Review of a minibinder against a Methanosarcina core-binding domain protein

The target was a core-binding (CB) domain-containing protein from an unclassified Methanosarcina.

Target sequence, possibly a single domain of the protein: MKTIKEVLLEFLEEQKRDRSPRTYNDYENLVSLFEEYLDNCAFDDLYEEDQELYKEKHKNEQKEYCQIFDLAYIVPLDIEYFLGDYLINDFGGSATFVETSRQFFRKFLPWAYEIDYIDPEHYVELVEVVGGITK

Starting minibinder, 66 residues: GPRPVEDEYLRTRRAMLALAEVLPAEELERVTGEMVGEITGDSPAQKRKRAALRRLARELVEAKAQ

Predicted structure:
């Protein structure tokens, strides 16, 4: 099982050859922000067993959410809220940076699905929220 | 899924999208406002769910007004 952090790092390393230095730097920044969002916010609404696992790993191994859980623990609301509220209101990102972040997920999610890091139903649900209300 | 709040979020989101296909902007605004108003929990996850759905409702209404 690969963690969220490991998978995001793997994808970034692959993107390094294909993207301009500016786009790649933006991808590094948004991945850091997305991990920060998950690490600070995503544990709040886990089922009891997963909350207990999180608390044990966090306390005893100094691990964050993205170091404990795999991609099954990224849910559609995480992506929707990150792109629609977190980046704008908490980080203060430009419209251009938000759009770059949206394009990142448009590349990342199919890549993760192709290599079996995300099951088909989960993939469809995540992709559904990346584009907002426009197709 | 791994988070209790997620199933309610997706169901509500999909319902708003379906209503946007058939309702004019004024009615859509009223109905989606009621749907968001039914999300009353004060946990951080419920607040994020409410915020995301409120923004979606606004965007859908704006899209119909154009």
């Amino acid at each position: 099982m690969k963690t969220i952090k490991e998978v995001l790092l793997e994808f970034l390393e692959e993107q390094k050859r294909d993207r301009s230095p500016r786009t790649y730097n933006d991808y590094e920044n948004l991945v850091s922000l997305f991990e920060e969002y998950l690490d600070n916010c995503a544990f709040d609404d886990l089922y009891e067993e997963d909350q207990e696992l999180y608390k044990e790993k966090h306390k005893n191994e100094q691990k964050e959410y993205c170091q404990i859980f795999d991609l099954a623990y990224i849910v559609p609301l995480d992506i929707e809220y990150f792109l629609g509220d977190y980046l704008i209101n908490d980080f203060g990102g430009s419209a251009t940076f938000v759009e770059t972040s949206r394009q990142f997920f448009r590349k990342f999610l199919p890549w993760a699905y192709e290599i079996d890091y995300i099951d088909p139903e989960h993939y469809v649900e995540l992709v559904e929220v990346v584009g907002g209300i426009t197709k | 899924g791994p988070r209790p709040v997620e199933d309610e979020y997706l169901r509500t989101r999909r319902a708003m999208l379906a209503l946007a296909e058939v309702l004019p902007a004024e009615e859509l605004e009223r109905v989606t406002g009621e749907m968001v108003g039914e999300i009353t929990g004060d946990s951080p996850a419920q607040k994020r769910k409410r915020a995301a759905l409120r923004r979606l409702a606004r965007e859908l209404v704006e899209a119909k007004a154009q």

All structures and binding outcomes described here were predicted computationally, and none was measured in an experiment.

The first trial made E6T in the starting design, which served as the initial baseline, and the predicted interaction lost much of its strength. Binder E6, in helix 1, had rested against target V75 and P76 and formed a hydrogen bond with the backbone of target L77. With threonine there, the binder could not be placed reliably. The shorter, branched side chain probably could not reach the backbone as glutamate had.

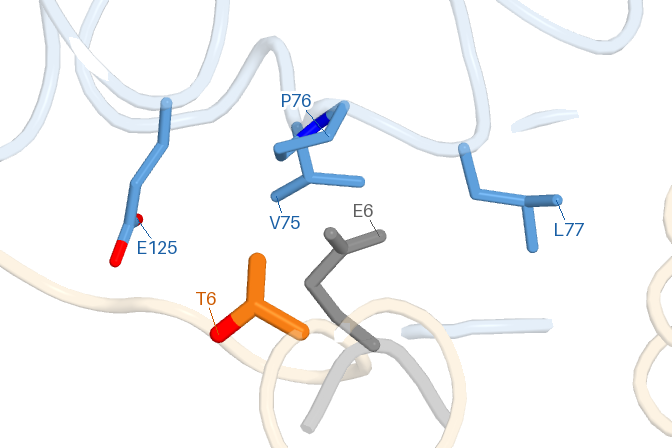
E6T beside target V75, P76, L77 and E125, with the old side chain in gray, the new one in orange and target residues in blue. Each close-up shows one of several predicted models, with close polar atoms joined by dashes; the discussion ignores those that don't recur across predictions.

Predicted binding under E59Q was severely impaired. Binder E59, in helix 3, had lain against target I133, and the variant had no well-defined position on the target. Glutamine is about the size of glutamate and should be able to pack similarly, so that contact did not explain the loss.

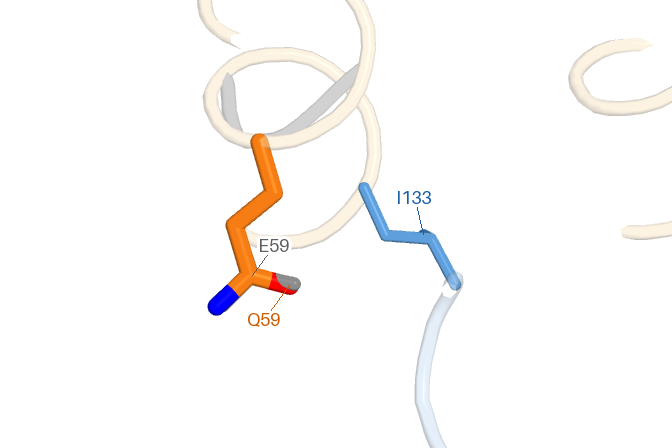
E59Q, overlaid on the baseline pose, beside target I133.

Y9H appeared to leave the computed affinity far lower. Binder Y9, in helix 1, had packed against target P76, L77 and E80, whereas the histidine variant gave no dependable complex. A smaller, more polar ring may have covered the proline and leucine too poorly.

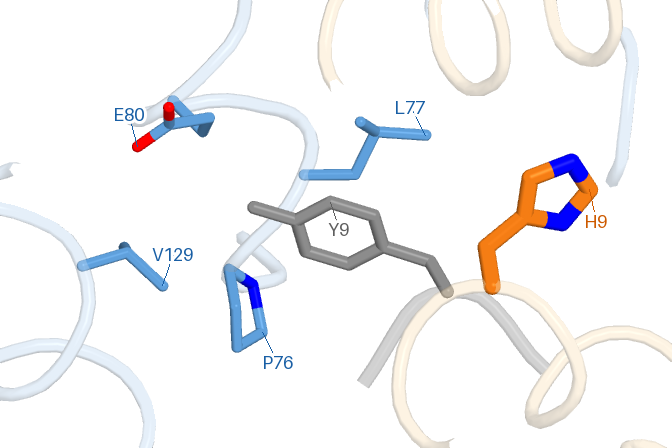
Y9H, overlaid on the baseline pose, with target P76, L77, E80 and V129.

When R3M was made, modelled binding went down sharply. From the binder's N-terminal loop, R3 had formed salt bridges with target D45 and D78 and hydrogen bonds with Y65 and the backbone of A42, while packing against A42, D45, L46 and V75. The variant's placement was uncertain. Methionine keeps a long, flexible chain but lacks the charge and the hydrogen bond donors, which suggested that packing alone was not enough at this acidic site.

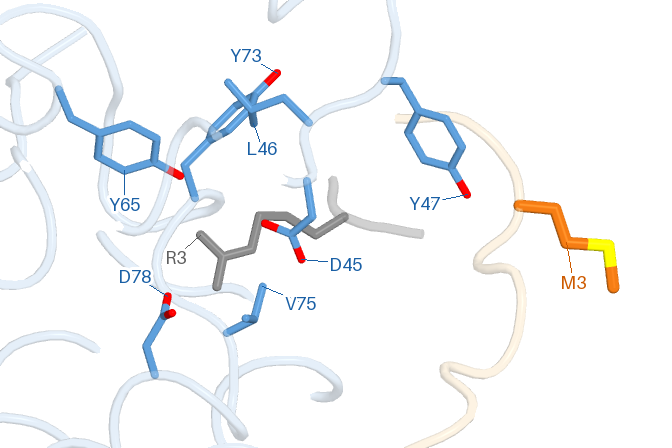
R3M, overlaid on the baseline pose, among target D45, L46, Y65, V75 and D78.

The next trial evaluated Y9E, and the result was predicted to be a much looser binder than the baseline. No reliable binding mode emerged. Glutamate removed the ring that had covered target P76 and L77 and would have put a negative charge near target E80, and either change could have contributed.

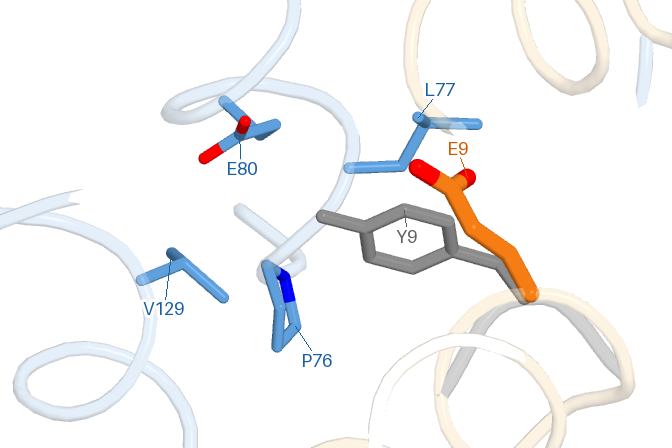
Y9E, overlaid on the baseline pose, with target P76, L77, E80 and V129.

The interaction computed for the R13Q variant was far weaker than that of the baseline. Binder R13, in helix 1, had leaned on target V129 and donated a hydrogen bond to the backbone of target G132. The variant could not be positioned with confidence. Glutamine can also donate hydrogen bonds, but it may have lacked the reach, or the positive charge that suits such an acidic surface.

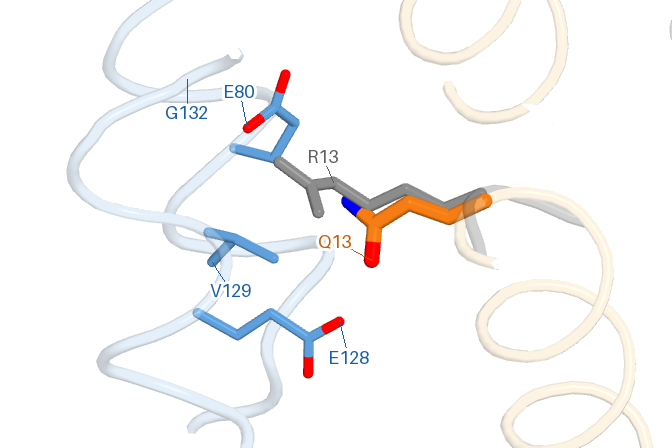
R13Q, overlaid on the baseline pose, with target E80, E128, V129 and G132.

Under R55E, predicted binding was badly impaired. Binder R55, in helix 3, had formed salt bridges with target E80 and D85, and had both touched target G84 and hydrogen bonded to its backbone. E55 held no consistent contact, and the binder shifted. Binder R3 lost its packing on target D45 and L46 and its bond to the A42 backbone while gaining contact with target H122, and binder P4 met target A72 and Y73. Repulsion between the new carboxylate and the target's E80 and D85 was the likely cause.

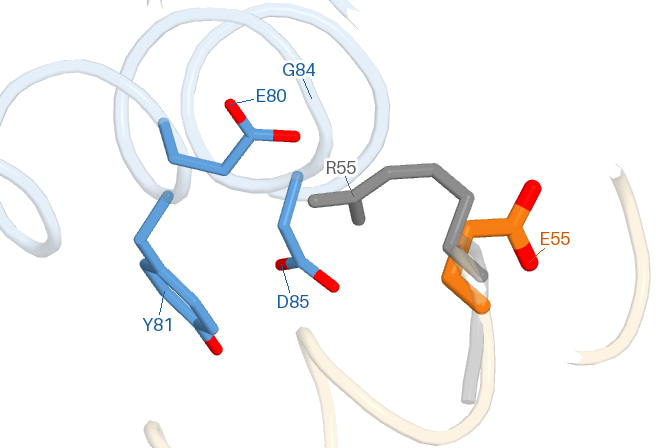
R55E with target E80, Y81, G84 and D85.

P2Y seemed to leave the expected affinity much lower. Binder P2, in the N-terminal loop, had sat against target Y73 and V75, and the tyrosine variant had no trustworthy placement. The larger ring may not have fitted, or the loop may have needed proline's rigidity next to R3.

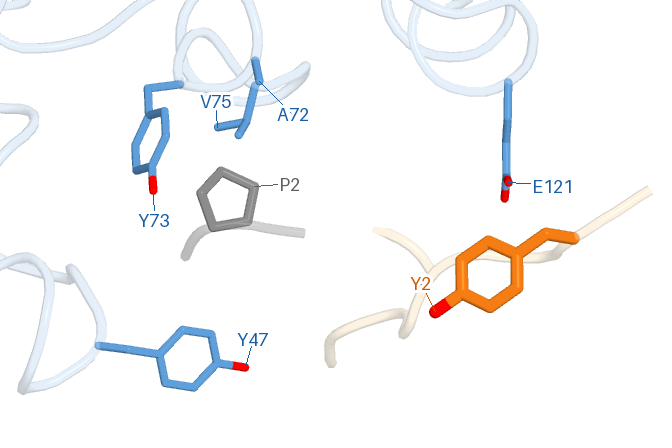
P2Y, overlaid on the baseline pose, with target Y47, A72, Y73, V75 and E121.

With R48Y in the binder, computed binding fell steeply. R48, in helix 3, had packed against target Y37, C41 and Y81, hydrogen bonded to the C41 backbone and formed a salt bridge with target D44. How the variant would sit was unresolved. Tyrosine cannot make that salt bridge, and its rigid ring was probably a poor substitute for a flexible chain among the target's own tyrosines.

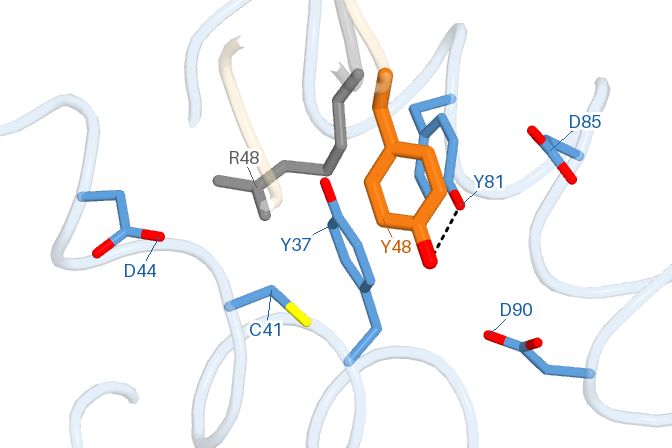
R48Y with target Y37, C41, D44 and Y81.

Y9K was evaluated next and gave a far looser predicted binder than the baseline, with no dependable pose. Lysine could in principle have paired with target E80, yet it failed as glutamate had. This pointed to the lost ring over target P76 and L77, more than the sign of the charge, as the problem.

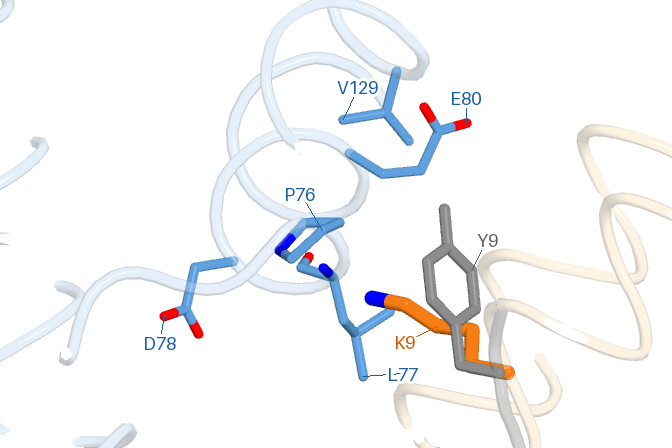
Y9K, overlaid on the baseline pose, with target P76, L77, D78, E80 and V129.

The modelled interaction of the R55T variant kept about the strength of the baseline. Threonine gave up the salt bridges to target E80 and D85 and only grazed G84. Elsewhere, binder R13 gained packing on target E80 and binder A51 on target Y81, while binder E6 lost its packing on target P76. Set beside R55E, this suggested that position 55 could do without a positive charge but could not take a negative one. The mutation was not carried forward.

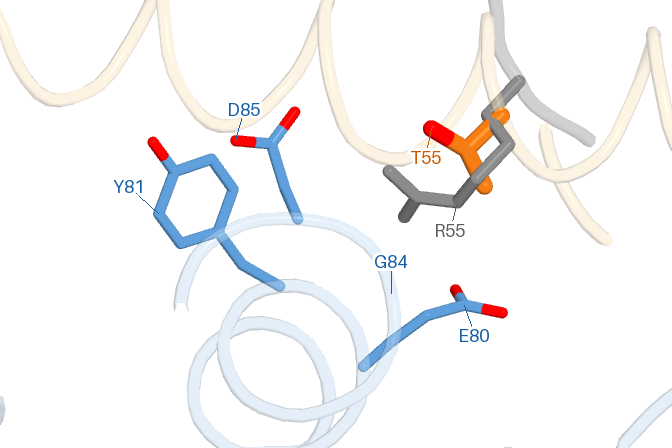
R55T with target E80, Y81, G84 and D85.

Predicted binding under G1S was improved. The binder's first residue stayed at the fringe of the interface, brushing target Y47 as glycine and target D119 as serine. Binder R3 gained a salt bridge with target E125 while losing its packing on D45 and L46 and its bond to the A42 backbone, and binder A45 gained contact with target D44. Serine's own contact did not explain the gain, which may have come from a change in how the loop sat. The G1S design became the baseline.

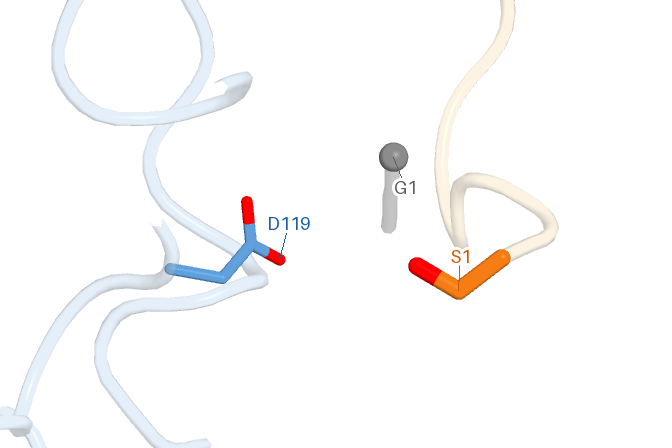
G1S near target D119, with the earlier binder overlaid on the new pose.

On this baseline, Y9I appeared to leave the predicted affinity far lower. The tyrosine had again been packed against target P76, L77 and E80, and without it no convincing complex was obtained. Since isoleucine failed along with histidine, glutamate and lysine, hydrophobicity alone seemed insufficient, and the site probably needed the breadth and reach of a large aromatic side chain.

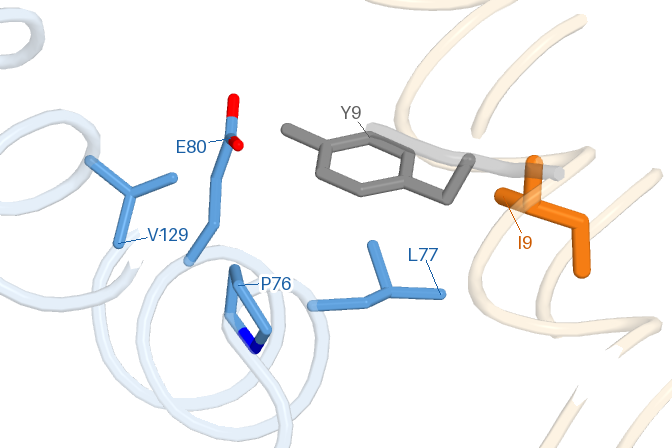
Y9I with target P76, L77, E80 and V129.

When A45G was made, modelled binding went up. Binder A45, in helix 3, had packed against target D44 and D45, whereas glycine made only glancing contact with target D45 and L77. Binder P2 regained its packing on target Y73, and binder V5 lost contact with target D45. Glycine usually costs helix stability, but removing the methyl group here may have let the binder settle better against the aspartates. A45G joined G1S in the baseline.

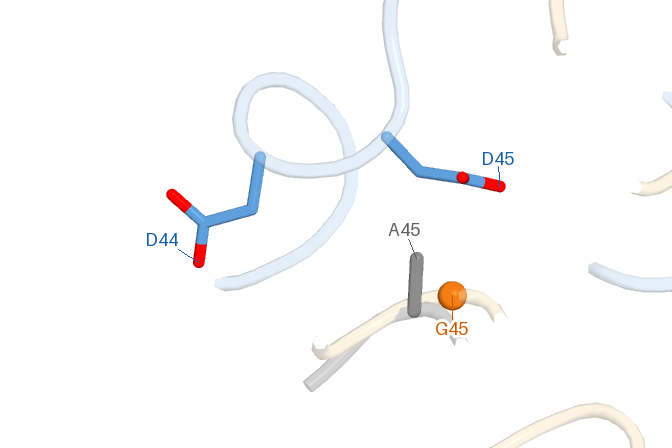
A45G beside target D44 and D45.

The following trial evaluated R3E, which was predicted to bind much more loosely than the baseline. By this stage binder R3 was packed against target A42, D45, L46 and V75, with a salt bridge to D78 and hydrogen bonds to Y65 and the Y73 backbone. The glutamate variant could not be placed reliably, plausibly because it lost those polar bonds and faced the target's aspartates with a like charge. Together with R3M, this argued for arginine's charged head group.

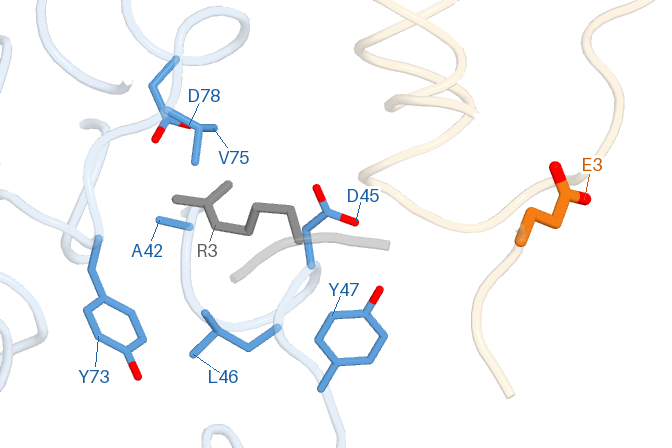
R3E, overlaid on the baseline pose, among target A42, D45, L46, Y73, V75 and D78.

The computed interaction of the R55F variant roughly matched the baseline in strength. Phenylalanine lay against target G84 without the salt bridges to E80 and D85. As with threonine, binder R13 picked up target E80 and binder A51 picked up target Y81, and binder P4 also reached target L46. These contacts may have offset the lost charge pairing. The baseline retained R55.

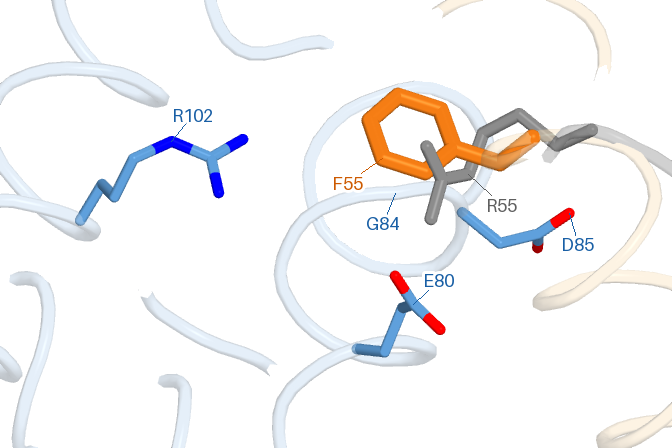
R55F with target E80, G84, D85 and R102.

Under K49A, binding was predicted to improve. Binder position 49, in helix 3, only skimmed target L77 as either lysine or alanine. The new contacts were elsewhere, with binder P4 packing on target L46 and binder R13 on target E80. Removing a long, charged side chain near a leucine may have eased the fit, although the contacts at position 49 did not establish this. K49A was carried forward with G1S and A45G.

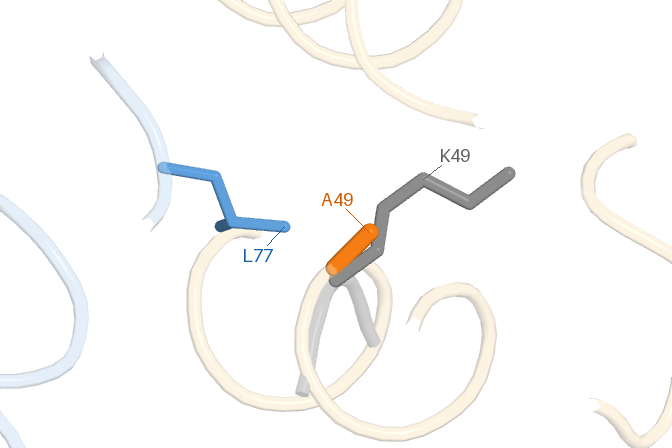
K49A beside target L77.

E59Q, now made on the updated baseline, seemed to leave the computed affinity about where it was. Glutamine packed against target I133 just as glutamate had. The same mutation had been very damaging in the starting design, so its effect evidently depended on the rest of the binder, and a more securely seated design may have been more forgiving. It was not adopted.

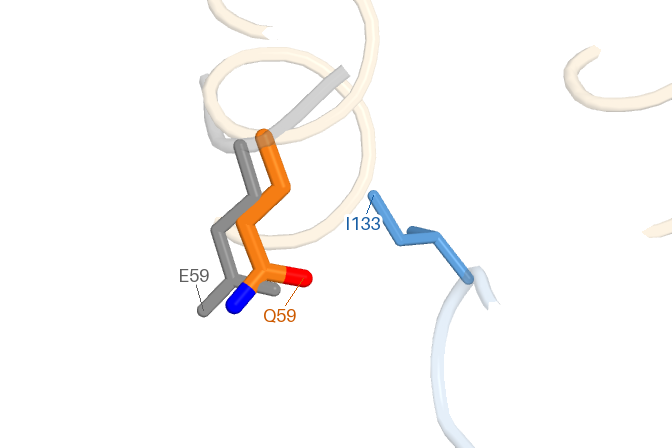
E59Q beside target I133.

With P4N in the binder, predicted binding stayed about level. P4, in the N-terminal loop, had packed against target L46 and Y47. Asparagine packed against target D45 and Y47, and hydrogen bonded to the D45 backbone through both its main chain and its side chain. Binder R3 also regained its bond to the target A42 backbone, and binder V5 touched target D45. The added bonds brought no net gain, perhaps because they were paid for in desolvation and the loss of proline's rigidity. P4 was retained.

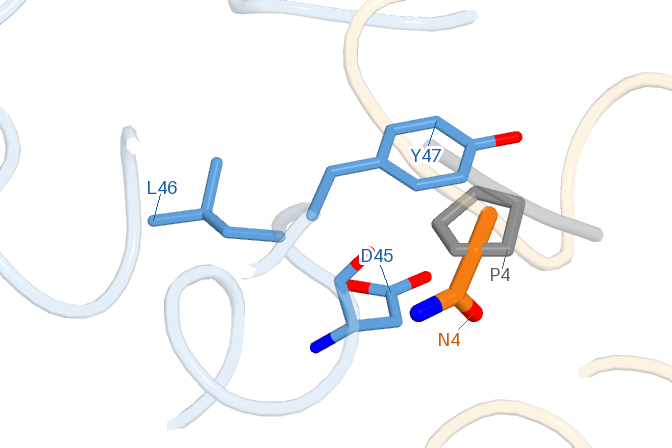
P4N with target D45, L46 and Y47.

The best design overall carried G1S, A45G and K49A. It was predicted to bind far better than the starting design, and its interface was modelled with confidence.

Final sequence: SPRPVEDEYLRTRRAMLALAEVLPAEELERVTGEMVGEITGDSPGQKRARAALRRLARELVEAKAQ

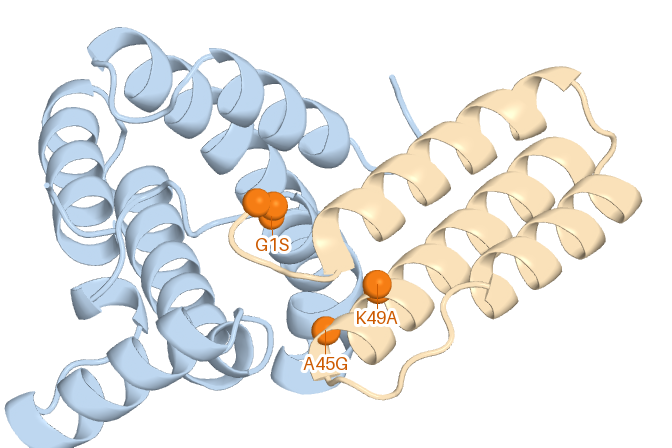
The final complex, with the target in pale blue, the binder in pale orange and the side chains that differ from the start as orange spheres.

Taken together, the predictions favored a binder that met this acidic target with well-placed arginines and covered the nonpolar patch at target V75, P76 and L77. In the final design, binder R3 paired with target D45 and D78, binder R48 with target D44, and binder R13 with target E80. Each also packed against the target and hydrogen bonded to its backbone, and every replacement tried was strongly disfavored. At the nonpolar patch, the predictions favored proline at binder position 2, a glutamate able to reach the target L77 backbone at position 6, and tyrosine at position 9. Binder L10, R14, P44, L56 and L60 also made contacts, but their importance was never tested.

The predicted gains came from the margins of the interface, with serine at binder position 1 and smaller residues at 45 and 49. Position 4 accepted proline or asparagine, position 55 accepted arginine, threonine or phenylalanine, and position 59 accepted glutamine only in the improved design. The predictions argued against an acidic residue at binder position 3 or 55, against tyrosine at 2 or 48, against shortening the side chain at 6 or 13, and against trading Y9 for a smaller ring, a charged residue or an aliphatic one.